The starting design was a 121-residue nanobody (VHH), modelled against a CRM domain-containing protein from the Asgard group.

Target sequence: MSYNIDKIRHESPKIRIGKRGITENVIHEIKNVLKKDRALKIKCLQVVPSESIRAIAANISKLTDSRVVEIRGKTIILAL

Starting design: EVQLVESGGGLVQPGGSLRLSCAASGFFLNFYYTSWVRQAPGKGLEWIGRITLLGSTNYNPSLKSLVTISRDNSKNTLYLQMNSLRAEDTATYYCATSLDSSTSISAFKYWGQGTTVTVSS

The two are predicted to dock like this:
């Protein structure tokens, strides 16, 4: 593993998802962070409904060819 | 409060075109899979098609050439464009959301009240 899950849990999220949702720009940014760091934390802002978080995680995972390591509240951790 | 409100239904002649709208409030459509579904009088529910979070569309193969689904995120509104309408397209048209990629109508969570389209001479 080229990442430390406990470190990622305690760091600020690299990417925030707000009212605009999942966009091509967000997907490109996520891919860039994953390429560099092999894992990242995403924070979905308060405006994003809680019931959407699992769907958002699954869709981003598919679009970025990553795996969902953890979902906690509105926070998602992805890794290669 | 989550709400979906369809509009744009009415009487249209065979061969005509019609655009239906589905306005969402209490949530943002671009976080959900959103489908159009219709129910003809005396018939069951028929899935028409859907739009994904990123805006990709999938259609019922039998209707693909007749319909186009689009979404305007700035208005939080989903559209159904219907062309070359026939009497058999007479139905109540609903928009509905789901949290995943399922096209099973039983999995849809939020529903609008429907708008009625009548295709008649």
């Amino acid at each position: 593993m080229s990442y430390n899950i406990d470190k990622i849990r305690h760091e600020s999220p690299k990417i925030r998802i707000g009212k605009r949702g999942i966009t091509e720009n967000v997907i490109h940014e996520i891919k860039n962070v994953l390429k560099k760091d092999r894992a990242l934390k995403i924070k979905c802002l308060q405006v994003v409904p809680s019931e959407s978080i699992r769907a958002i995680a699954a869709n981003i995972s598919k679009l970025t060819d990553s795996r969902v390591v953890e979902i906690r509240g509105k926070t998602i951790i992805l890794a290669l | 409060e989550v709400q979906l409100v369809e509009s744009g239904g009415g009487l249209v002649q065979p061969g005509g075109s019609l655009r239906l709208s589905c306005a969402a409030s209490g949530f943002f459509l671009n976080f959900y899979y959103t489908s159009w579904v219709r129910q003809a009088p005396g018939k069951g529910l028929e899935w028409i098609g859907r739009i994904t979070l990123l805006g990709s569309t999938n259609y019922n193969p039998s209707l693909k050439s007749l319909v186009t689904i689009s979404r305007d995120n700035s208005k939080n509104t989903l559209y159904l464009q219907m062309n070359s309408l026939r009497a058999e397209d007479t139905a109540t048209y609903y928009c509905a959301t789901s949290l995943d990629s399922s096209t099973s109508i039983s999995a849809f969570k939020y529903w609008g009240q429907g708008t009625t389209v009548t295709v008649s001479s």

Residues are numbered sequentially along each chain, not by an antibody scheme. All structures and outcomes were computed rather than measured, with each effect judged from a predicted interface.

CDR1 supplied much of the contact. Its Phe31 lay among target Lys19, Gly21, Val48, Pro49 and Ile56, and Phe28 rested on target Lys19 and Val47. Binder Asn30 hydrogen-bonded to the backbone of target Arg20, Tyr32 to target Glu51 and Ser52, and Tyr33 to target Asn59. In CDR2, Leu53 met target Ile22 and Asn59, while Leu54 covered target Ile22, Thr23 and Leu63. From CDR3, Tyr110 hydrogen-bonded to target Glu51.

With tryptophan in place of Tyr32, tyrosine in place of Leu53 and valine in place of Leu99, the binder was predicted to bind less tightly. It could not be placed reliably, so its new contacts were unknown. Losing the Tyr32 hydroxyl or crowding target Ile22 with a ring at position 53 may have mattered, whereas Leu99 had only grazed target Glu51 and Ala55. The starting design was retained.

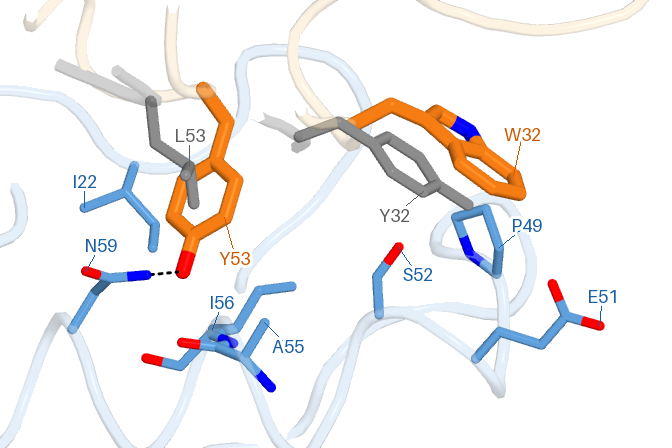
Tyrosine in place of Leu53 and tryptophan in place of Tyr32, with old side chains gray, new ones orange and target residues, including Ile22, Glu51, Ser52 and Asn59, blue. Only one of the repeated predictions is pictured each time, with dashes for its possible hydrogen bonds; the discussion ignores those that don't recur across predictions.

Swapping in aspartate in place of Ser101 gave a stronger predicted binder. Neither side chain at this CDR3 position held a lasting contact with the target, and binder Leu53 lost its packing against target Asn59, so the contacts did not explain the gain. Asp101 was carried forward.

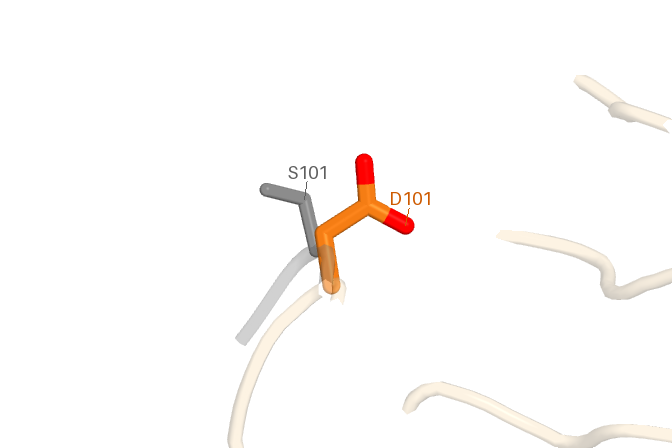
Aspartate in place of Ser101, with no target residue close enough to draw.

Glycine in place of Asn30, leucine in place of Phe31 and asparagine in place of Tyr33 were together expected to lower affinity sharply. No dependable pose emerged. Asn30 had bonded to the backbone of target Lys19 and Arg20, Phe31 had sat between two target loops, and Tyr33 had reached target Asn59. Shrinking all three probably removed too much of the CDR1 surface, and the changes were dropped.

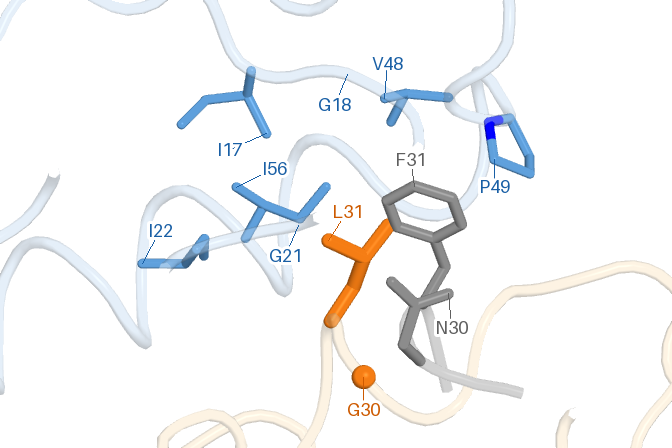
Leucine in place of Phe31 and glycine in place of Asn30, near target Gly21, Val48, Pro49 and Ile56.

For glycine in place of Asn30 alone, predicted binding went down. The hydrogen bonds to the backbone of target Lys19 and Arg20 disappeared, and glycine only brushed target Gly21 and Ile22. Binder Tyr32 traded target Glu51 for Ser52, and Phe31 lost its backbone bond to that serine. Extra packing by the CDR2 leucines apparently did not compensate, and the variant was set aside.

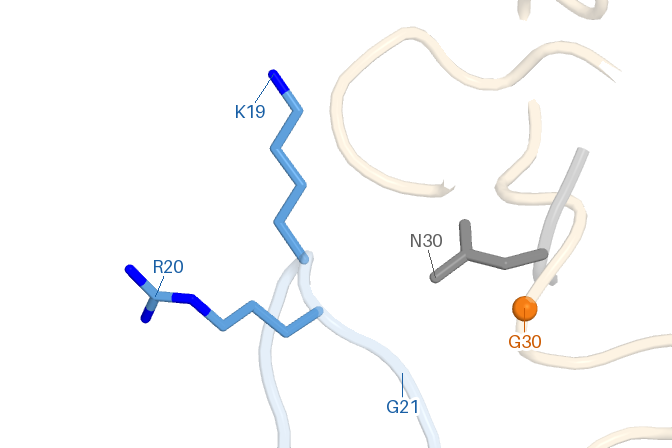
Glycine in place of Asn30, beside target Lys19, Arg20 and Gly21.

When glycine in place of Asn30 was paired with tyrosine in place of Leu54, modelled recognition of the target improved over the best design so far. Gly30 made no stable contact. Where leucine had touched target Ile22 and Thr23, Tyr54 spanned Ile22, Asn59 and Leu63. Binder Leu53 regained target Asn59, Phe28 exchanged target Val47 for Arg20, and Phe31 lost target Ile56. Since the glycine alone had hurt, the gain pointed to tyrosine, whose ring plausibly covered the hydrophobic patch between loop and helix more fully. Both changes were kept.

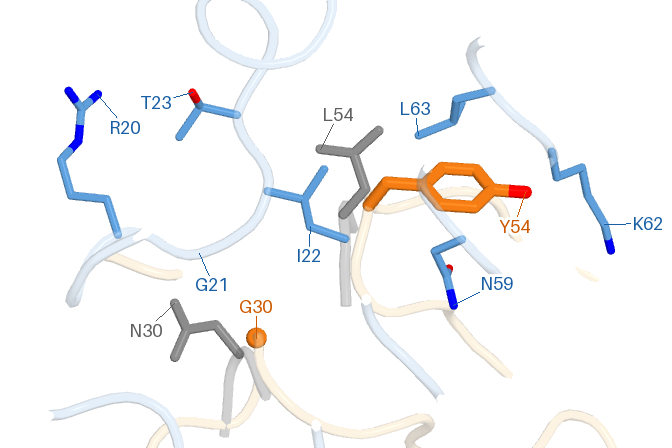
Tyrosine in place of Leu54 and glycine in place of Asn30, with target Arg20, Ile22, Asn59 and Leu63.

With alanine in place of Ser106, the binder was predicted to bind about as tightly. This CDR3 position had no persistent target contact with or without its hydroxyl, and the change was not adopted.

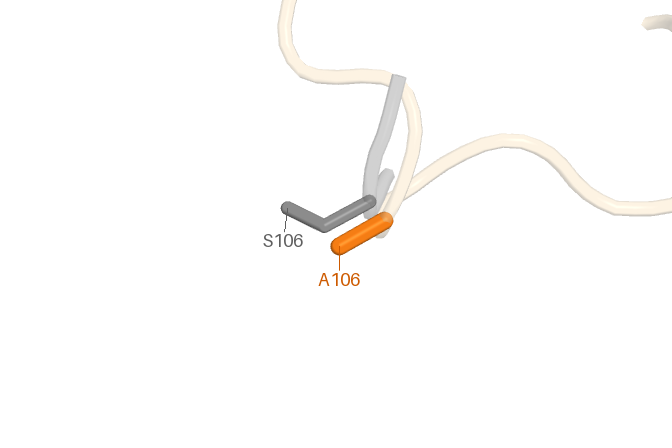
Alanine in place of Ser106, with no target residue within drawing range.

Putting tyrosine in place of Ala107 left predicted binding much like that of the best design so far. Even the much larger side chain found no lasting partner on the target, and Ala107 stayed.

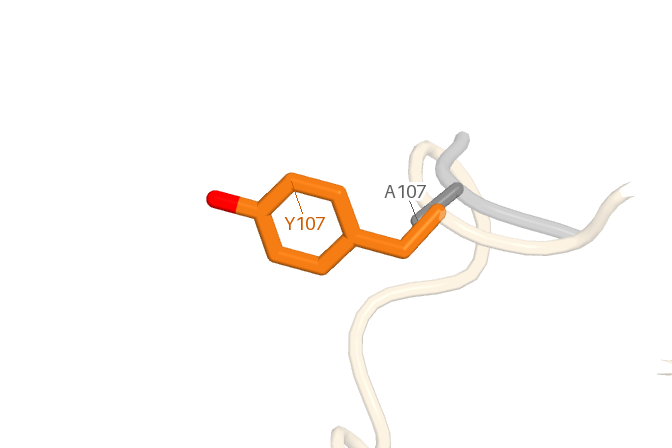
Tyrosine in place of Ala107, with no target residue near enough to show.

Leucine in place of Tyr54, together with glycine in place of Ser98, was expected to lower affinity greatly. The pose shifted: Leu54 lay against target Ile22, Thr23 and Glu24, without the tyrosine's contacts to Asn59 and Leu63. CDR1 moved too, with Phe31 leaving target Lys19 and Pro49 and picking up Ile17. Position 98 held no steady contact in either form. Loss of the ring was a plausible cause, though glycine could also have loosened CDR3. The pair was discarded.

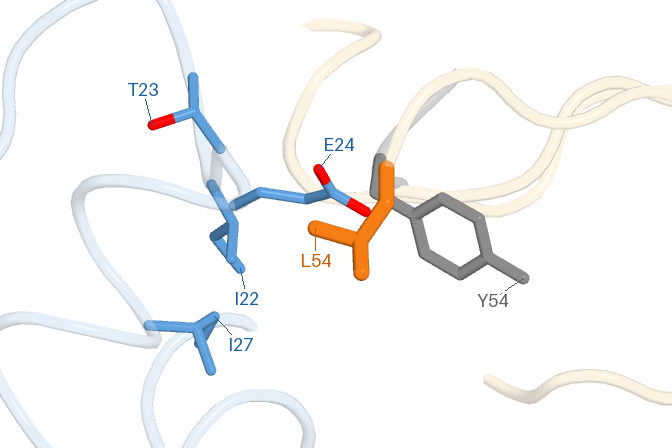
Leucine in place of Tyr54 near target Ile22, Thr23, Glu24 and Ile27, with the old binder laid onto the new pose.

For tryptophan in place of Tyr54, computed binding fell steeply, and no reliable pose remained. The site formed by target Ile22, Asn59 and Leu63 thus seemed to need more than an aromatic ring, and the bulkier indole may not have fitted. Tyr54 stayed.

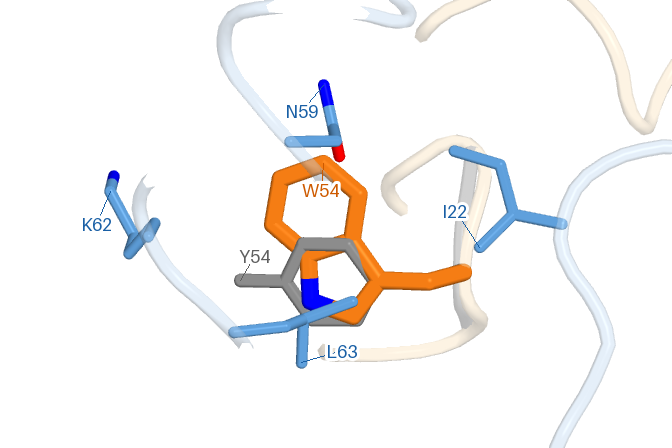
Tryptophan in place of Tyr54, laid onto the earlier design's pose beside target Ile22, Asn59, Lys62 and Leu63.

When the binder took glycine in place of Ser98, phenylalanine in place of Ile105 and arginine in place of Tyr110, predicted recognition improved. Tyr110 had by then only skimmed target Glu51, whereas the long, positively charged arginine formed a salt bridge with it. Positions 98 and 105 had no lasting target contact before or after. The charge pair was the likeliest explanation, although no variant isolated it. All three changes were carried forward.

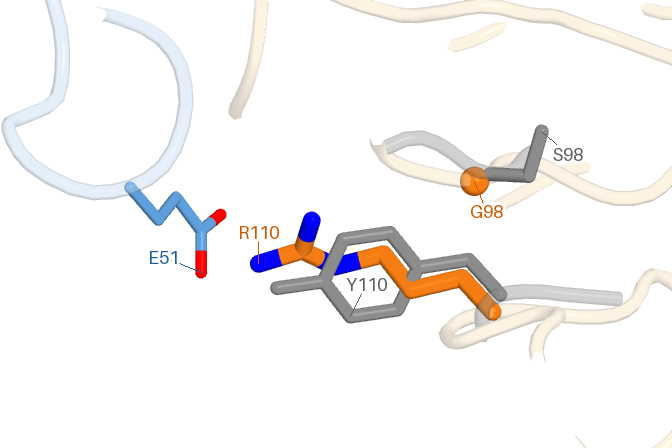
Arginine in place of Tyr110 and glycine in place of Ser98, with target Glu51.

With arginine in place of Tyr32 and glutamine in place of Thr52, the binder was predicted to bind far less tightly. Its placement became uncertain. Tyr32 had both packed against and hydrogen-bonded to target Glu51, while Thr52 had lightly touched target Asn59. A complementary charge may have been no substitute for the ring, or the longer glutamine may have crowded CDR2. Neither was kept.

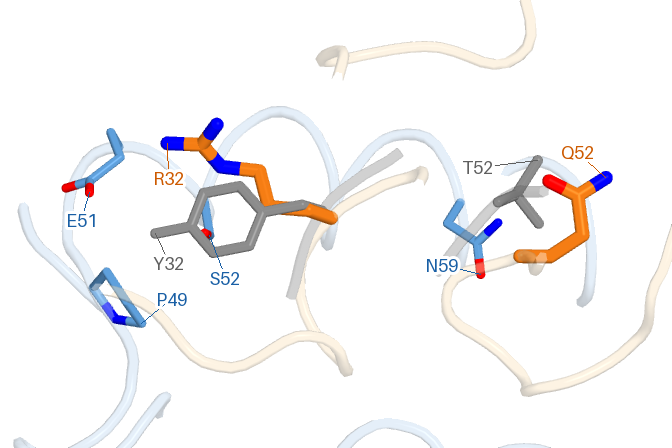
Arginine in place of Tyr32 and glutamine in place of Thr52, near target Pro49, Glu51, Ser52 and Asn59.

Swapping in arginine in place of Tyr54 produced a much weaker predicted binder, with no trustworthy pose. In the best design so far, the tyrosine lay across target Ile22, Thr23, Glu24 and Leu63. Despite the nearby glutamate, a flexible, charged side chain probably suited the nonpolar part of this patch poorly, and the change was rejected.

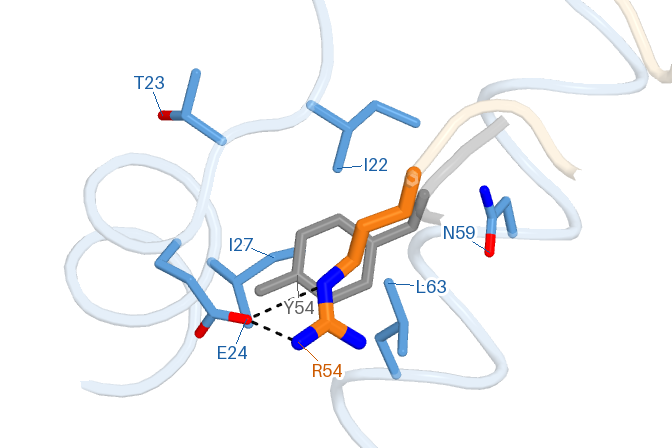
Arginine in place of Tyr54, among target Ile22, Thr23, Glu24 and Leu63.

Tyrosine in place of Phe31, glycine in place of Leu53 and valine in place of Tyr54 were expected to reduce affinity severely. The complex had no well-defined arrangement. Glycine removed the side chain that had packed against target Ile22, Ala55, Ile56 and Asn59, valine lacked the reach of Tyr54, and position 31 gained a hydroxyl in largely nonpolar surroundings. Any of these could have contributed, and none was retained.

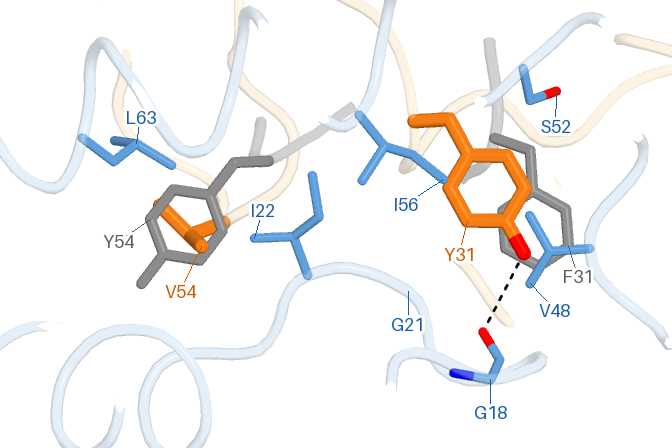
Tyrosine in place of Phe31 and valine in place of Tyr54, with target Gly21, Ile22, Val48, Ile56 and Leu63.

For asparagine in place of Phe28, leucine in place of Tyr32 and phenylalanine in place of Leu53, predicted binding dropped a long way. No credible pose was available to separate the effects. The changes removed the ring resting on target Arg20 and the hydroxyl bonded to target Glu51, and added bulk where leucine may already have filled the space. The best design so far stood.

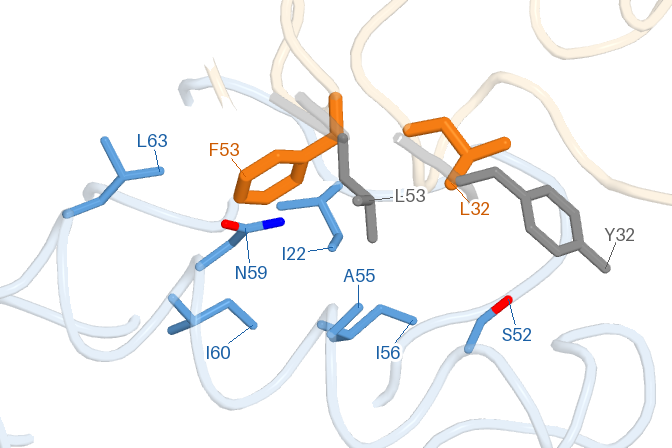
Phenylalanine in place of Leu53 and leucine in place of Tyr32, near target Ile22, Ser52, Ala55, Ile56 and Asn59.

When the binder received asparagine in place of Ser56, aspartate in place of Ser104 and alanine in place of Ser106, modelled recognition improved. None of the serines had steadily engaged the target. Asn56 in CDR2 now just reached target Leu63, while the two CDR3 positions still lacked a partner, so the contacts explained little. Ala106 had earlier been neutral alone, which hinted at a role for the other changes. All three were kept.

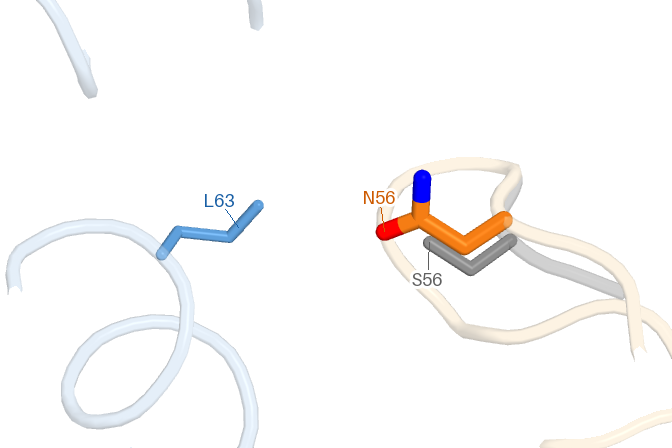
Asparagine in place of Ser56, beside target Leu63.

With leucine in place of Tyr54 as the only change, the binder was predicted to bind less tightly. Tyrosine had covered target Ile22, Thr23, Glu24, Ile27 and Leu63, whereas leucine met Ile22, Asn59 and Leu63. Binder Phe31 traded target Lys19 for Ile56, and Arg110 lost its salt bridge to target Glu51. The ring therefore seemed to help seat the wider interface, and it was retained.

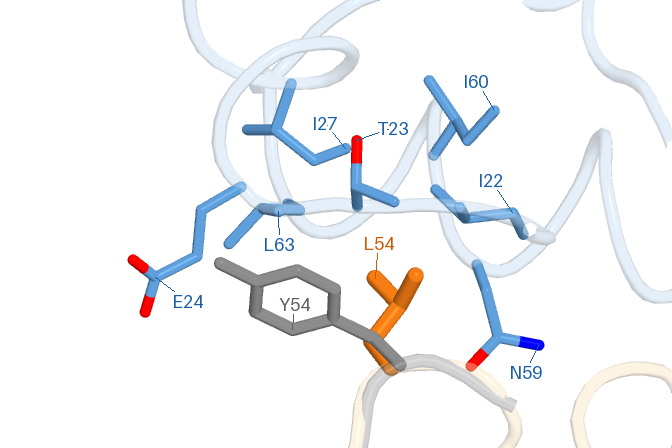
Leucine in place of Tyr54, among target Ile22, Thr23, Glu24, Ile27, Asn59 and Leu63.

Introducing leucine in place of Phe31 and lysine in place of Leu99 left a far weaker predicted binder that could not be positioned with confidence. Phe31 had packed against target Lys19, Gly21, Val48 and Pro49, and Leu99 against target Glu51. Leucine may have underfilled the phenylalanine's site, or lysine may have disturbed the packing around the glutamate already paired with binder Arg110. Both were dropped.

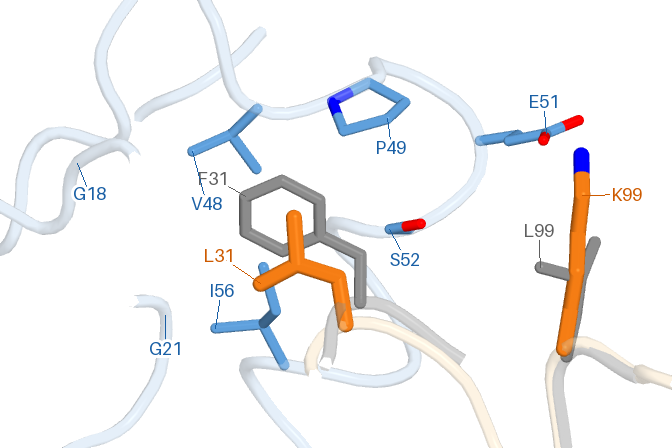
Leucine in place of Phe31 and lysine in place of Leu99, laid onto the earlier design's pose near target Gly21, Val48, Pro49 and Glu51.

The best design overall carried Gly30, Tyr54, Asn56, Gly98, Asp101, Asp104, Phe105, Ala106 and Arg110. It was predicted to bind far better than the starting design, through a confidently modelled interface.

Final design: EVQLVESGGGLVQPGGSLRLSCAASGFFLGFYYTSWVRQAPGKGLEWIGRITLYGNTNYNPSLKSLVTISRDNSKNTLYLQMNSLRAEDTATYYCATGLDDSTDFAAFKRWGQGTTVTVSS

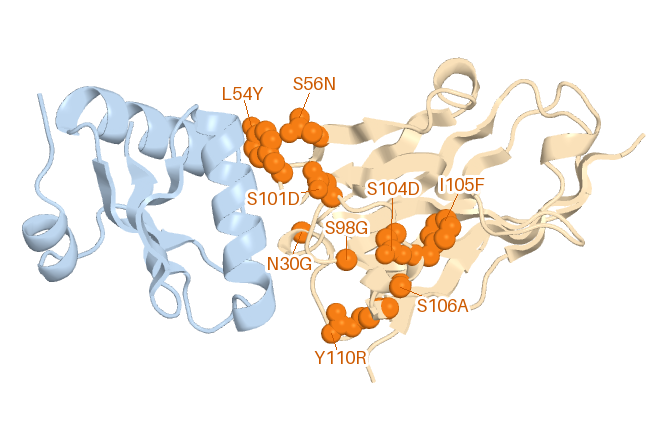
The whole final complex, with the target pale blue, the binder pale orange and the side chains that differ from the start as orange spheres.

Against this target, the predictions most clearly favored tyrosine at binder position 54, over the patch around target Ile22 and Leu63. Leucine was poorer there, and tryptophan and arginine were far poorer. They also favored keeping Phe31 between the target loops bearing Gly21 and Val48, an aliphatic Leu53 against target Ile22 and Ile56, and Phe28 on target Arg20, although these were changed only in combinations. The preferred polar contacts were Tyr33 bonded to target Asn59 and a cluster around target Glu51: a hydrogen bond from Tyr32 and a salt bridge from Arg110, with Leu99 packed alongside.

The predictions argued against reshaping several of the aromatic and hydrophobic anchors at once, and against glycine at binder position 30 without Tyr54. CDR3 positions 101 and 104 to 107 had no steady target contact and tolerated every change tried, but the gains that involved them had no clear structural explanation.